# Editing a minibinder against a bacterial DUF2461 family protein

A phenylalanine on one of the target's helices lies among the nonpolar side chains of a 75-residue minibinder, while a nearby target strand pairs with the binder's first strand. The target is a bacterial DUF2461 family protein, possibly just one domain of it.

Target sequence: DLKKLRQEIDYNFADFQKIIQHKNFRAVYGDLDLSAELSLSRAPKGYEEDNPAIKYIKLKSFIATHTIADSTLTDKSLVKQITQSFKALHPL

Starting binder: SNVFFFLFMIIYEVDFENAEGFTEETMKRIGEEVKEELSREYGRPIFVEQEYIVYEDGSLKIKIYIYLPEDDDNQ

In silico complex, binder last:
Amino acid sequence: DLKKLRQEIDYNFADFQKIIQHKNFRAVYGDLDLSAELSLSRAPKGYEEDNPAIKYIKLKSFIATHTIADSTLTDKSLVKQITQSFKALHPL
Amino acid sequence: SNVFFFLFMIIYEVDFENAEGFTEETMKRIGEEVKEELSREYGRPIFVEQEYIVYEDGSLKIKIYIYLPEDDDNQ
């Protein structure tokens, strides 16, 4: 439910930022995918464009992408690399 | 637990120059192993979906989608 999610992001923005600004998250994923096709063009009803969390409040989906370079990866090393990279989502 | 943890879909895009040795069985095994490892580590179900594209030059792109199920109680 996007309404509840937007309220959580707005109210708890500091906690949200701890996740997406953690150095491990940033090193692996950069930021959430802020592509225009995943975002509203305007602030949703009840929010202002100058809201400090507005770029995340506008998201329709919350996607983090990591591209793994073409390499000598085997299926076993790929599994390990994916699982290790997933831990960067939560500094655990 | 952190309410935001369950919002993200994580996508891994993996590019290989050569599709040799990758089959549907290999893709299923990769997905199952990732799901099993993460579910064990986080103590909860983790959903994994995958797809791949083999290009005309013989190269391969794999996309692996990882997400958590909607939580009915995450406290």

All structures and binding effects here are computed, not measured. Each trial modifies the baseline, the best design so far. Edited residues belong to the binder, and their contact partners to the target.

## Trial 1: isoleucine 11 to phenylalanine, tyrosine 12 to glutamate, tyrosine 42 to histidine

Ile11 lies against the target's Ile63 and Thr65. Its strand neighbor Tyr12 hydrogen-bonds to Tyr29 and packs against His66, Ile68, Ile82 and Ser85, while Tyr42, in the binder's second helix, touches Phe86 and Leu92. The result is a large predicted loss, with no reliable bound arrangement. Burying glutamate's charge could be costly, but the edits cannot be judged separately.

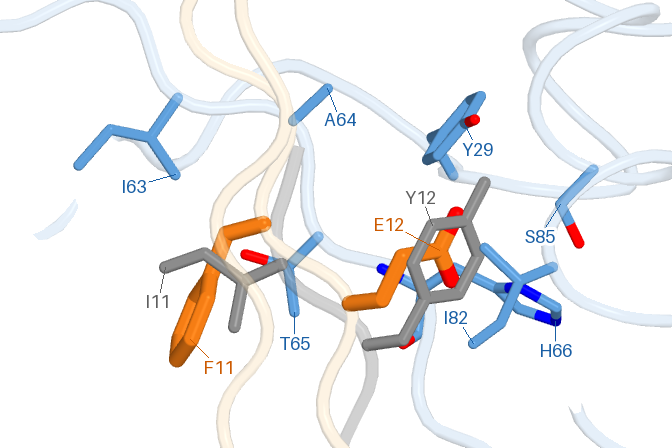
Tyrosine 12 to glutamate and isoleucine 11 to phenylalanine, with old side chains gray, new ones orange and target residues, including Tyr29, Ile63 and Ile82, blue. Only one of the repeated predictions is pictured each time, with dashes for its possible hydrogen bonds; some don't hold up in repeat predictions, and the text doesn't count them.

## Trial 2: phenylalanine 5 to tyrosine

Phe5, in the binder's first helix, rests on the target's Leu89 and His90. The variant is expected to be a stronger binder and becomes the baseline. Tyr5 keeps those partners, adds Ile19 and Pro91, and hydrogen-bonds through its backbone to His90. The ring probably settles into a fuller fit.

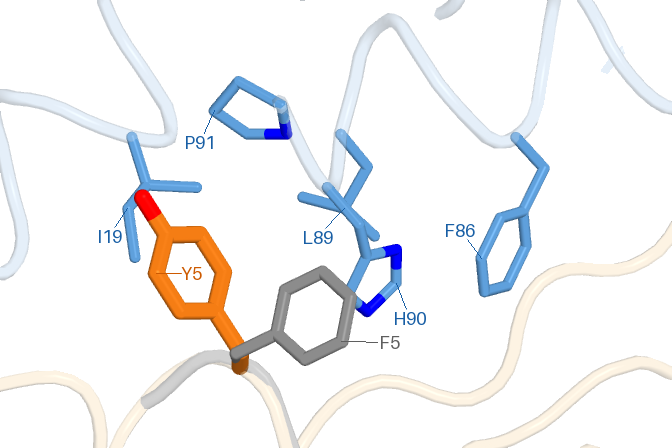
Phenylalanine 5 to tyrosine, beside target Ile19, Leu89, His90 and Pro91.

## Trial 3: tyrosine 42 to histidine

Tyr42 now packs against the target's Phe86, Lys87, His90 and Leu92 and hydrogen-bonds to the His90 backbone. This edit alone is computed to be strongly unfavorable. Histidine retains only Phe86, apparently lacking the reach of tyrosine's ring and hydroxyl.

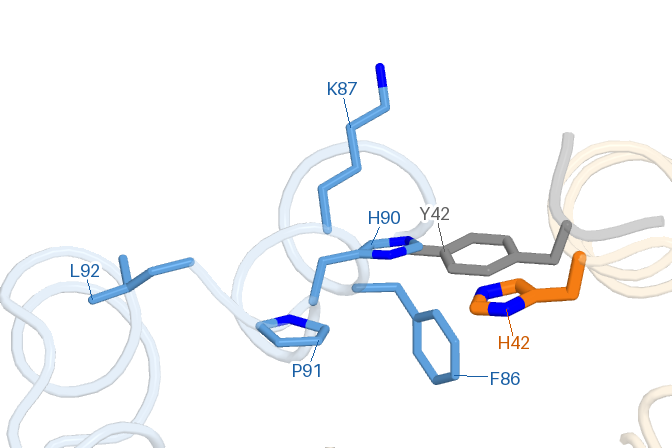
Tyrosine 42 to histidine, with target Phe86, Lys87, His90 and Leu92.

## Trial 4: tyrosine 42 to leucine

The same tyrosine, spanning the target from Phe86 to Leu92, gives way to an aliphatic residue. The design scores below the baseline, though less severely than with histidine. Leucine also touches only Phe86. It may suit that nonpolar neighbor better, but neither replacement supplies the hydrogen bond.

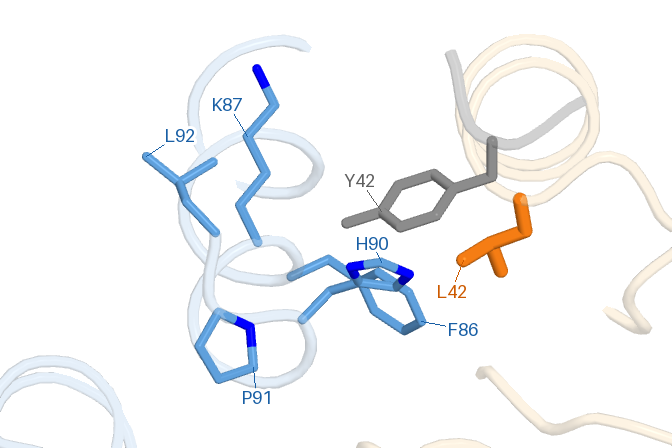
Tyrosine 42 to leucine, with target Phe86, Lys87, His90 and Leu92.

## Trial 5: arginine 29 to phenylalanine

Arg29, in the second helix, forms a salt bridge with the target's Asp75. A weaker binder is expected. Phenylalanine still touches Asp75, but the likely cost is trading a complementary charge for a nonpolar ring.

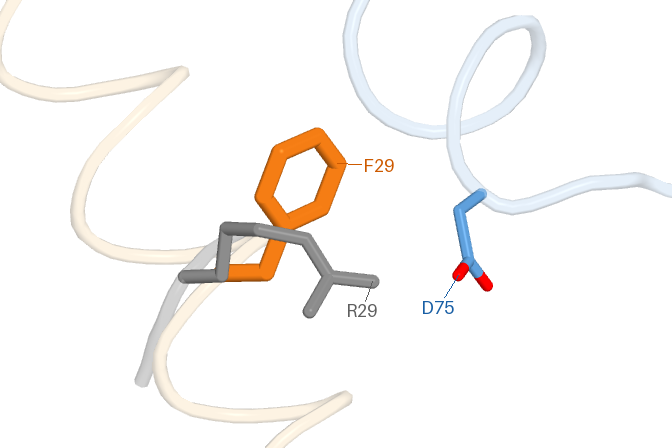
Arginine 29 to phenylalanine, opposite target Asp75.

## Trial 6: glutamate 37 to glutamine

Further along that helix, Glu37 leans on the target's Thr83. Predicted binding is essentially unchanged, and the baseline stays. Glutamine only grazes Val79 and Thr83, suggesting that the charge here contributes little.

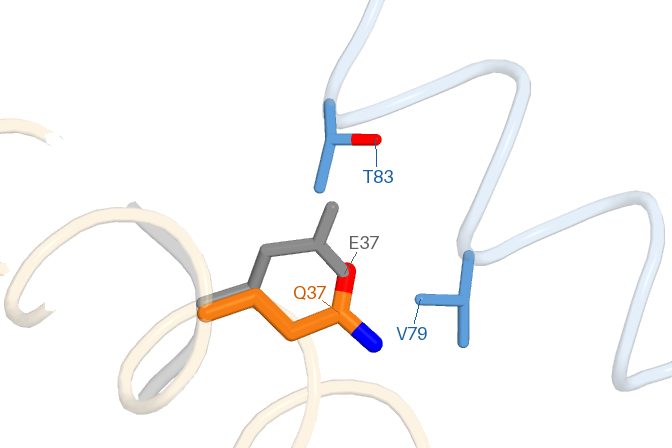
Glutamate 37 to glutamine, near target Val79 and Thr83.

## Trial 7: glutamate 13 to tyrosine, glutamate 33 to aspartate, isoleucine 46 to aspartate

Glu13 pairs with the target's strand and touches Thr65 and Thr67, helical Glu33 meets Val79, and Ile46, in a loop, contacts Phe86. The combination scores far below the baseline. Tyr13 and Asp33 preserve their contacts, whereas Asp46 loses Phe86. A charge replacing nonpolar packing is a plausible cause, though untested alone.

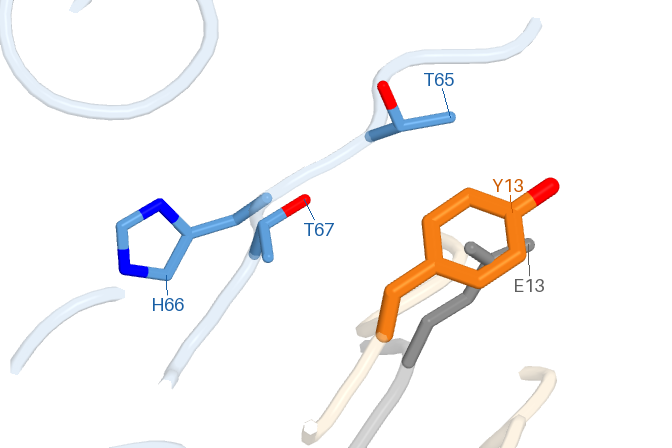
Glutamate 13 to tyrosine, along target Thr65, His66 and Thr67.

## Trial 8: valine 34 to alanine

Val34 fits against Val79, Ile82 and Thr83 where binder and target helices meet. Shortening it brings a predicted loss. Alanine scarcely reaches these residues and probably leaves a gap.

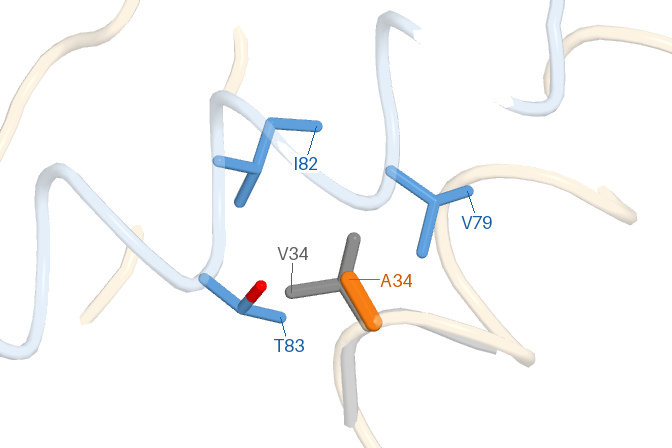
Valine 34 to alanine, facing target Val79, Ile82 and Thr83.

## Trial 9: tyrosine 5 to isoleucine, glutamate 37 to histidine

Tyr5 contacts the target's Ile19, Leu89, His90 and Pro91, and Glu37 contacts Thr83. The pair is computed to be unfavorable. His37 keeps Thr83, but Ile5 gives up Ile19, Pro91 and the backbone hydrogen bond. Losing the ring seems the likelier cause, although neither edit is isolated.

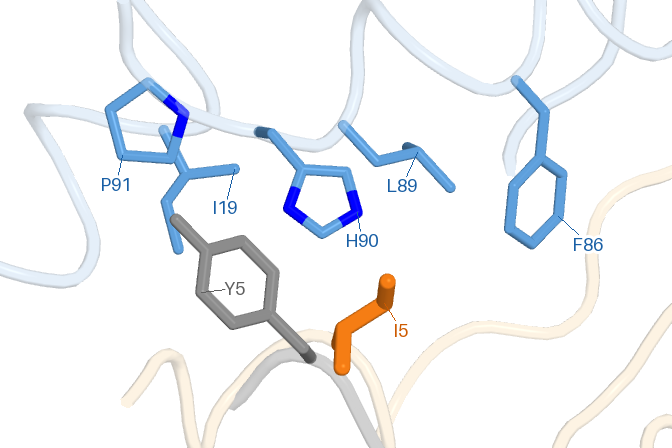
Tyrosine 5 to isoleucine, beside target Ile19, Leu89, His90 and Pro91.

## Trial 10: phenylalanine 4 to tyrosine, valine 14 to leucine

Phe4, in the first helix, nestles among the target's Glu8, Ile9, Asn12, Asp15 and Phe16; Val14, on the strand, touches Leu78. This design is expected to be a much weaker binder. Leu14 adds Ile68, but Tyr4 makes no lasting contact. Its hydroxyl may not fit the enclosed site, though leucine could also contribute to the loss.

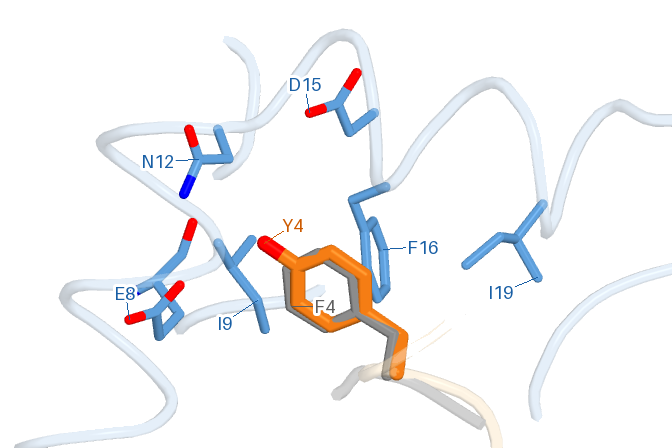
Phenylalanine 4 to tyrosine, with target Glu8, Ile9, Asn12, Asp15 and Phe16.

## Trial 11: isoleucine 10 to valine, threonine 26 to phenylalanine, glutamate 33 to threonine

Strand residue Ile10 packs against the target's Tyr29, Phe86 and Leu89. In the second helix, Thr26 just brushes Asp75 and Glu33 meets Val79. Together the edits give a predicted gain and enter the baseline. Val10 loses Leu89, Thr33 keeps Val79, and Phe26 spreads across Leu73, Thr74, Asp75 and Leu78. That added coverage may help, but the credit belongs to the set.

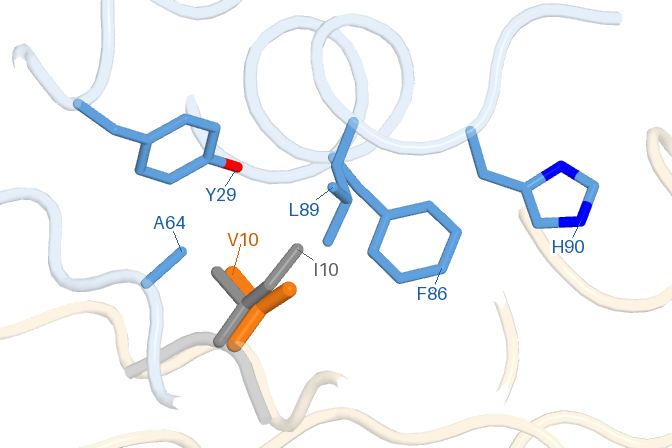
Isoleucine 10 to valine, near target Tyr29, Phe86 and Leu89.

## Trial 12: isoleucine 11 to valine, phenylalanine 16 to leucine, phenylalanine 26 to histidine

Ile11 touches the target's Ile63 and Thr65. Phe16, on the same strand, covers Ser71, Thr72, Leu73 and Leu78, sharing the leucines with Phe26. The variant scores below the baseline. Val11 loses Thr65, Leu16 touches only Asp70, and His26 retreats to a hydrogen bond with Asp75. The polar contact seems not to repay the lost packing.

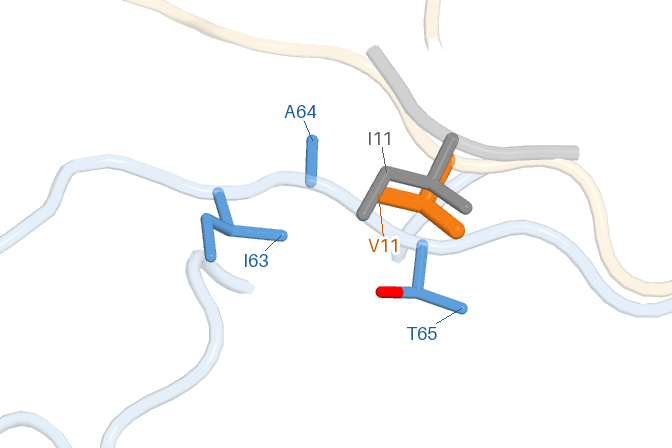
Isoleucine 11 to valine, against target Ile63, Ala64 and Thr65.

## Trial 13: leucine 7 to asparagine, leucine 68 to phenylalanine

Leu7, in the first helix, contacts the target's Leu5 and Phe62, while loop residue Leu68 contacts Phe86 and His90. The pair is computed to be strongly favorable and is carried forward. Asn7 keeps only Leu5, and Phe68 only Phe86. Elsewhere, binder Val10 reaches Leu89, Phe22 meets Leu73 and Tyr12 hydrogen-bonds to Ser85, though other contacts lapse. Aromatic packing on Phe86 may help, but the contacts do not explain so large a gain.

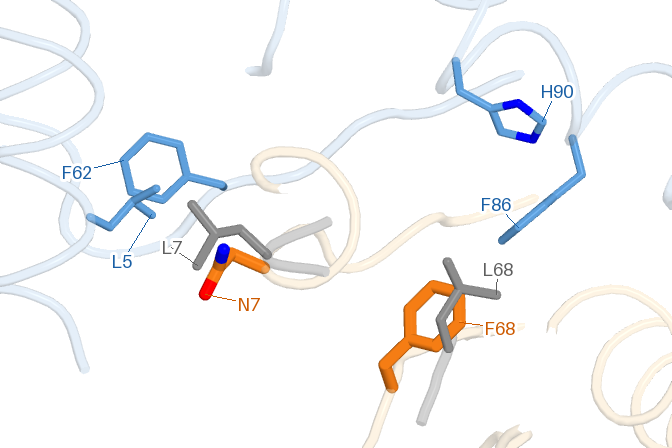
Leucine 7 to asparagine and leucine 68 to phenylalanine, with target Leu5, Phe62, Phe86 and His90.

## Trial 14: isoleucine 11 to valine, valine 14 to lysine

Along the paired strand, Ile11 meets the target's Ile63 and Thr65, and Val14 meets Ile68 and Leu78. A large predicted loss follows. Val11 preserves its contacts, but Lys14 exchanges Leu78 for a hydrogen bond to Gln81, and binder Tyr12 loses its bond to Tyr29. Charge in this nonpolar spot is the likelier problem, although valine is not cleared.

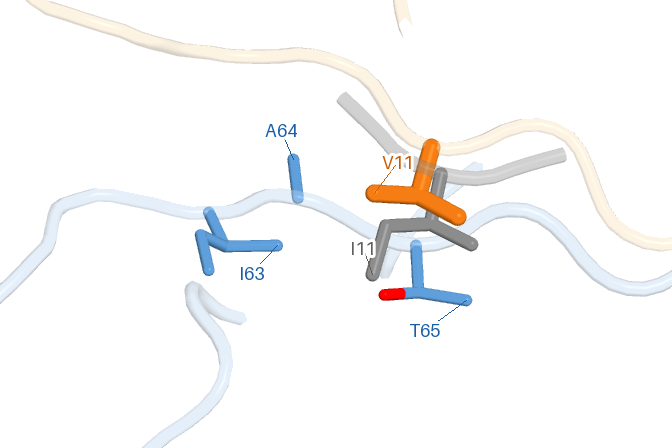
Isoleucine 11 to valine, beside target Ile63, Ala64 and Thr65.

## Trial 15: phenylalanine 16 to leucine, serine 39 to glutamate

Phe16 covers the target's Ser71, Thr72 and Leu73; helical Ser39 has no stable partner. The design is expected to be a weaker binder. Glu39 also stays clear, while Leu16 again touches only Asp70, and binder Phe22 and Phe26 both lose Leu73. The ring at position 16 may organize this cluster, though it is never replaced alone.

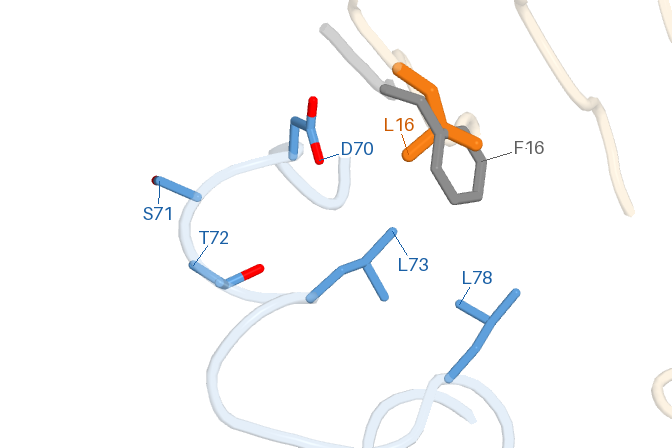
Phenylalanine 16 to leucine, by target Asp70, Ser71, Thr72 and Leu73.

## Trial 16: methionine 9 to leucine, tyrosine 67 to arginine

Met9 makes backbone hydrogen bonds to the target's Phe62 and Ala64; Tyr67, on the binder's third strand, makes no persistent contact. The variant scores about level with the baseline and is not adopted. Leu9 keeps the bonds and adds Ile63, while Arg67 remains uninvolved. Backbone pairing probably tolerates either side chain at position 9.

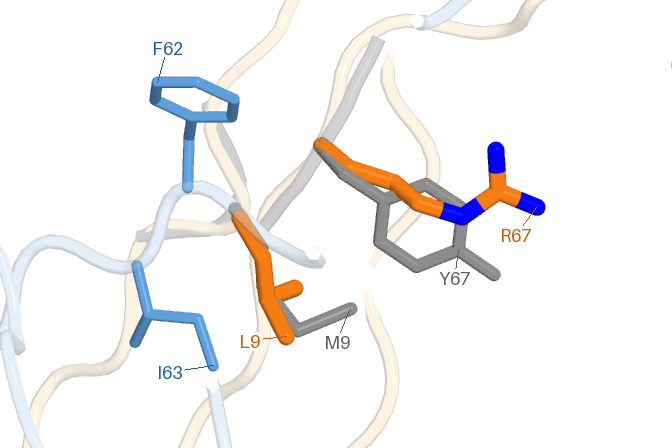
Methionine 9 to leucine and tyrosine 67 to arginine, with target Phe62 and Ile63.

## Trial 17: phenylalanine 8 to methionine, phenylalanine 22 to leucine

Both rings lie in binder loops, Phe8 against the target's Phe16, Leu32 and Phe62, and Phe22 against Leu73. The edits are computed to be highly unfavorable. Met8 keeps its partners and adds Leu89, while Leu22 loses contact. Flexible methionine may fill an aromatic pocket less well, but the lost Leu73 packing could equally matter.

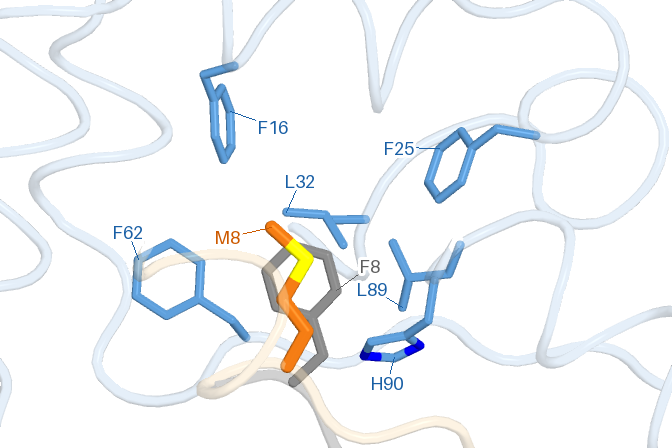
Phenylalanine 8 to methionine, among target Phe16, Leu32, Phe62 and Leu89.

## What the target wants from a binder

The best design comes from trial 13 and scores far above the start, with a confidently predicted interface. It carries Tyr5, Asn7, Val10, Phe26, Thr33 and Phe68.

Final binder: SNVFYFNFMVIYEVDFENAEGFTEEFMKRIGETVKEELSREYGRPIFVEQEYIVYEDGSLKIKIYIYFPEDDDNQ

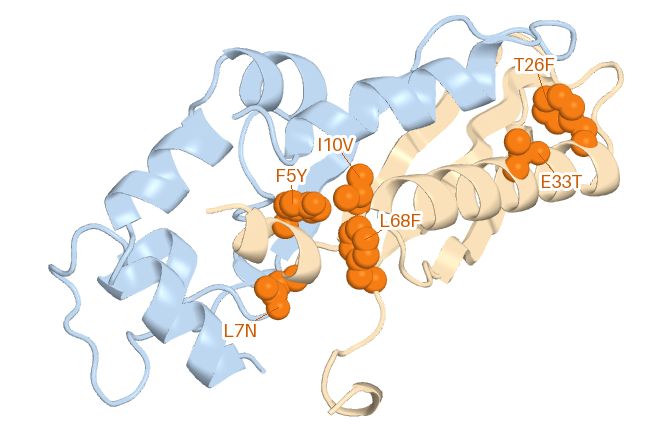
The final complex, with the target pale blue, the binder pale orange and side chains that differ from the start as orange spheres.

The predictions favor a binder strand, residues 9 to 15, paired with the target's backbone from Phe62 to Ser71. Nonpolar side chains at binder positions 10, 14 and 34 meet the facing target helices, while Tyr12 adds packing and hydrogen bonds. Single edits support tyrosine at 5 near Leu89 and His90, tyrosine at 42 near Phe86 and His90, and valine over alanine at 34. They also favor arginine over phenylalanine at 29, although its salt bridge is absent from the final model.

Combined edits suggest, less firmly, keeping phenylalanine at binder positions 4 and 8, at 16, 22 and 26 around target Leu73, and at 68 against Phe86, alongside Asn7. Positions 9, 37 and 67 appear tolerant. The predictions discourage shrinking the interface rings, adding a hydroxyl at 4, and placing charges at 12, 14 or 46.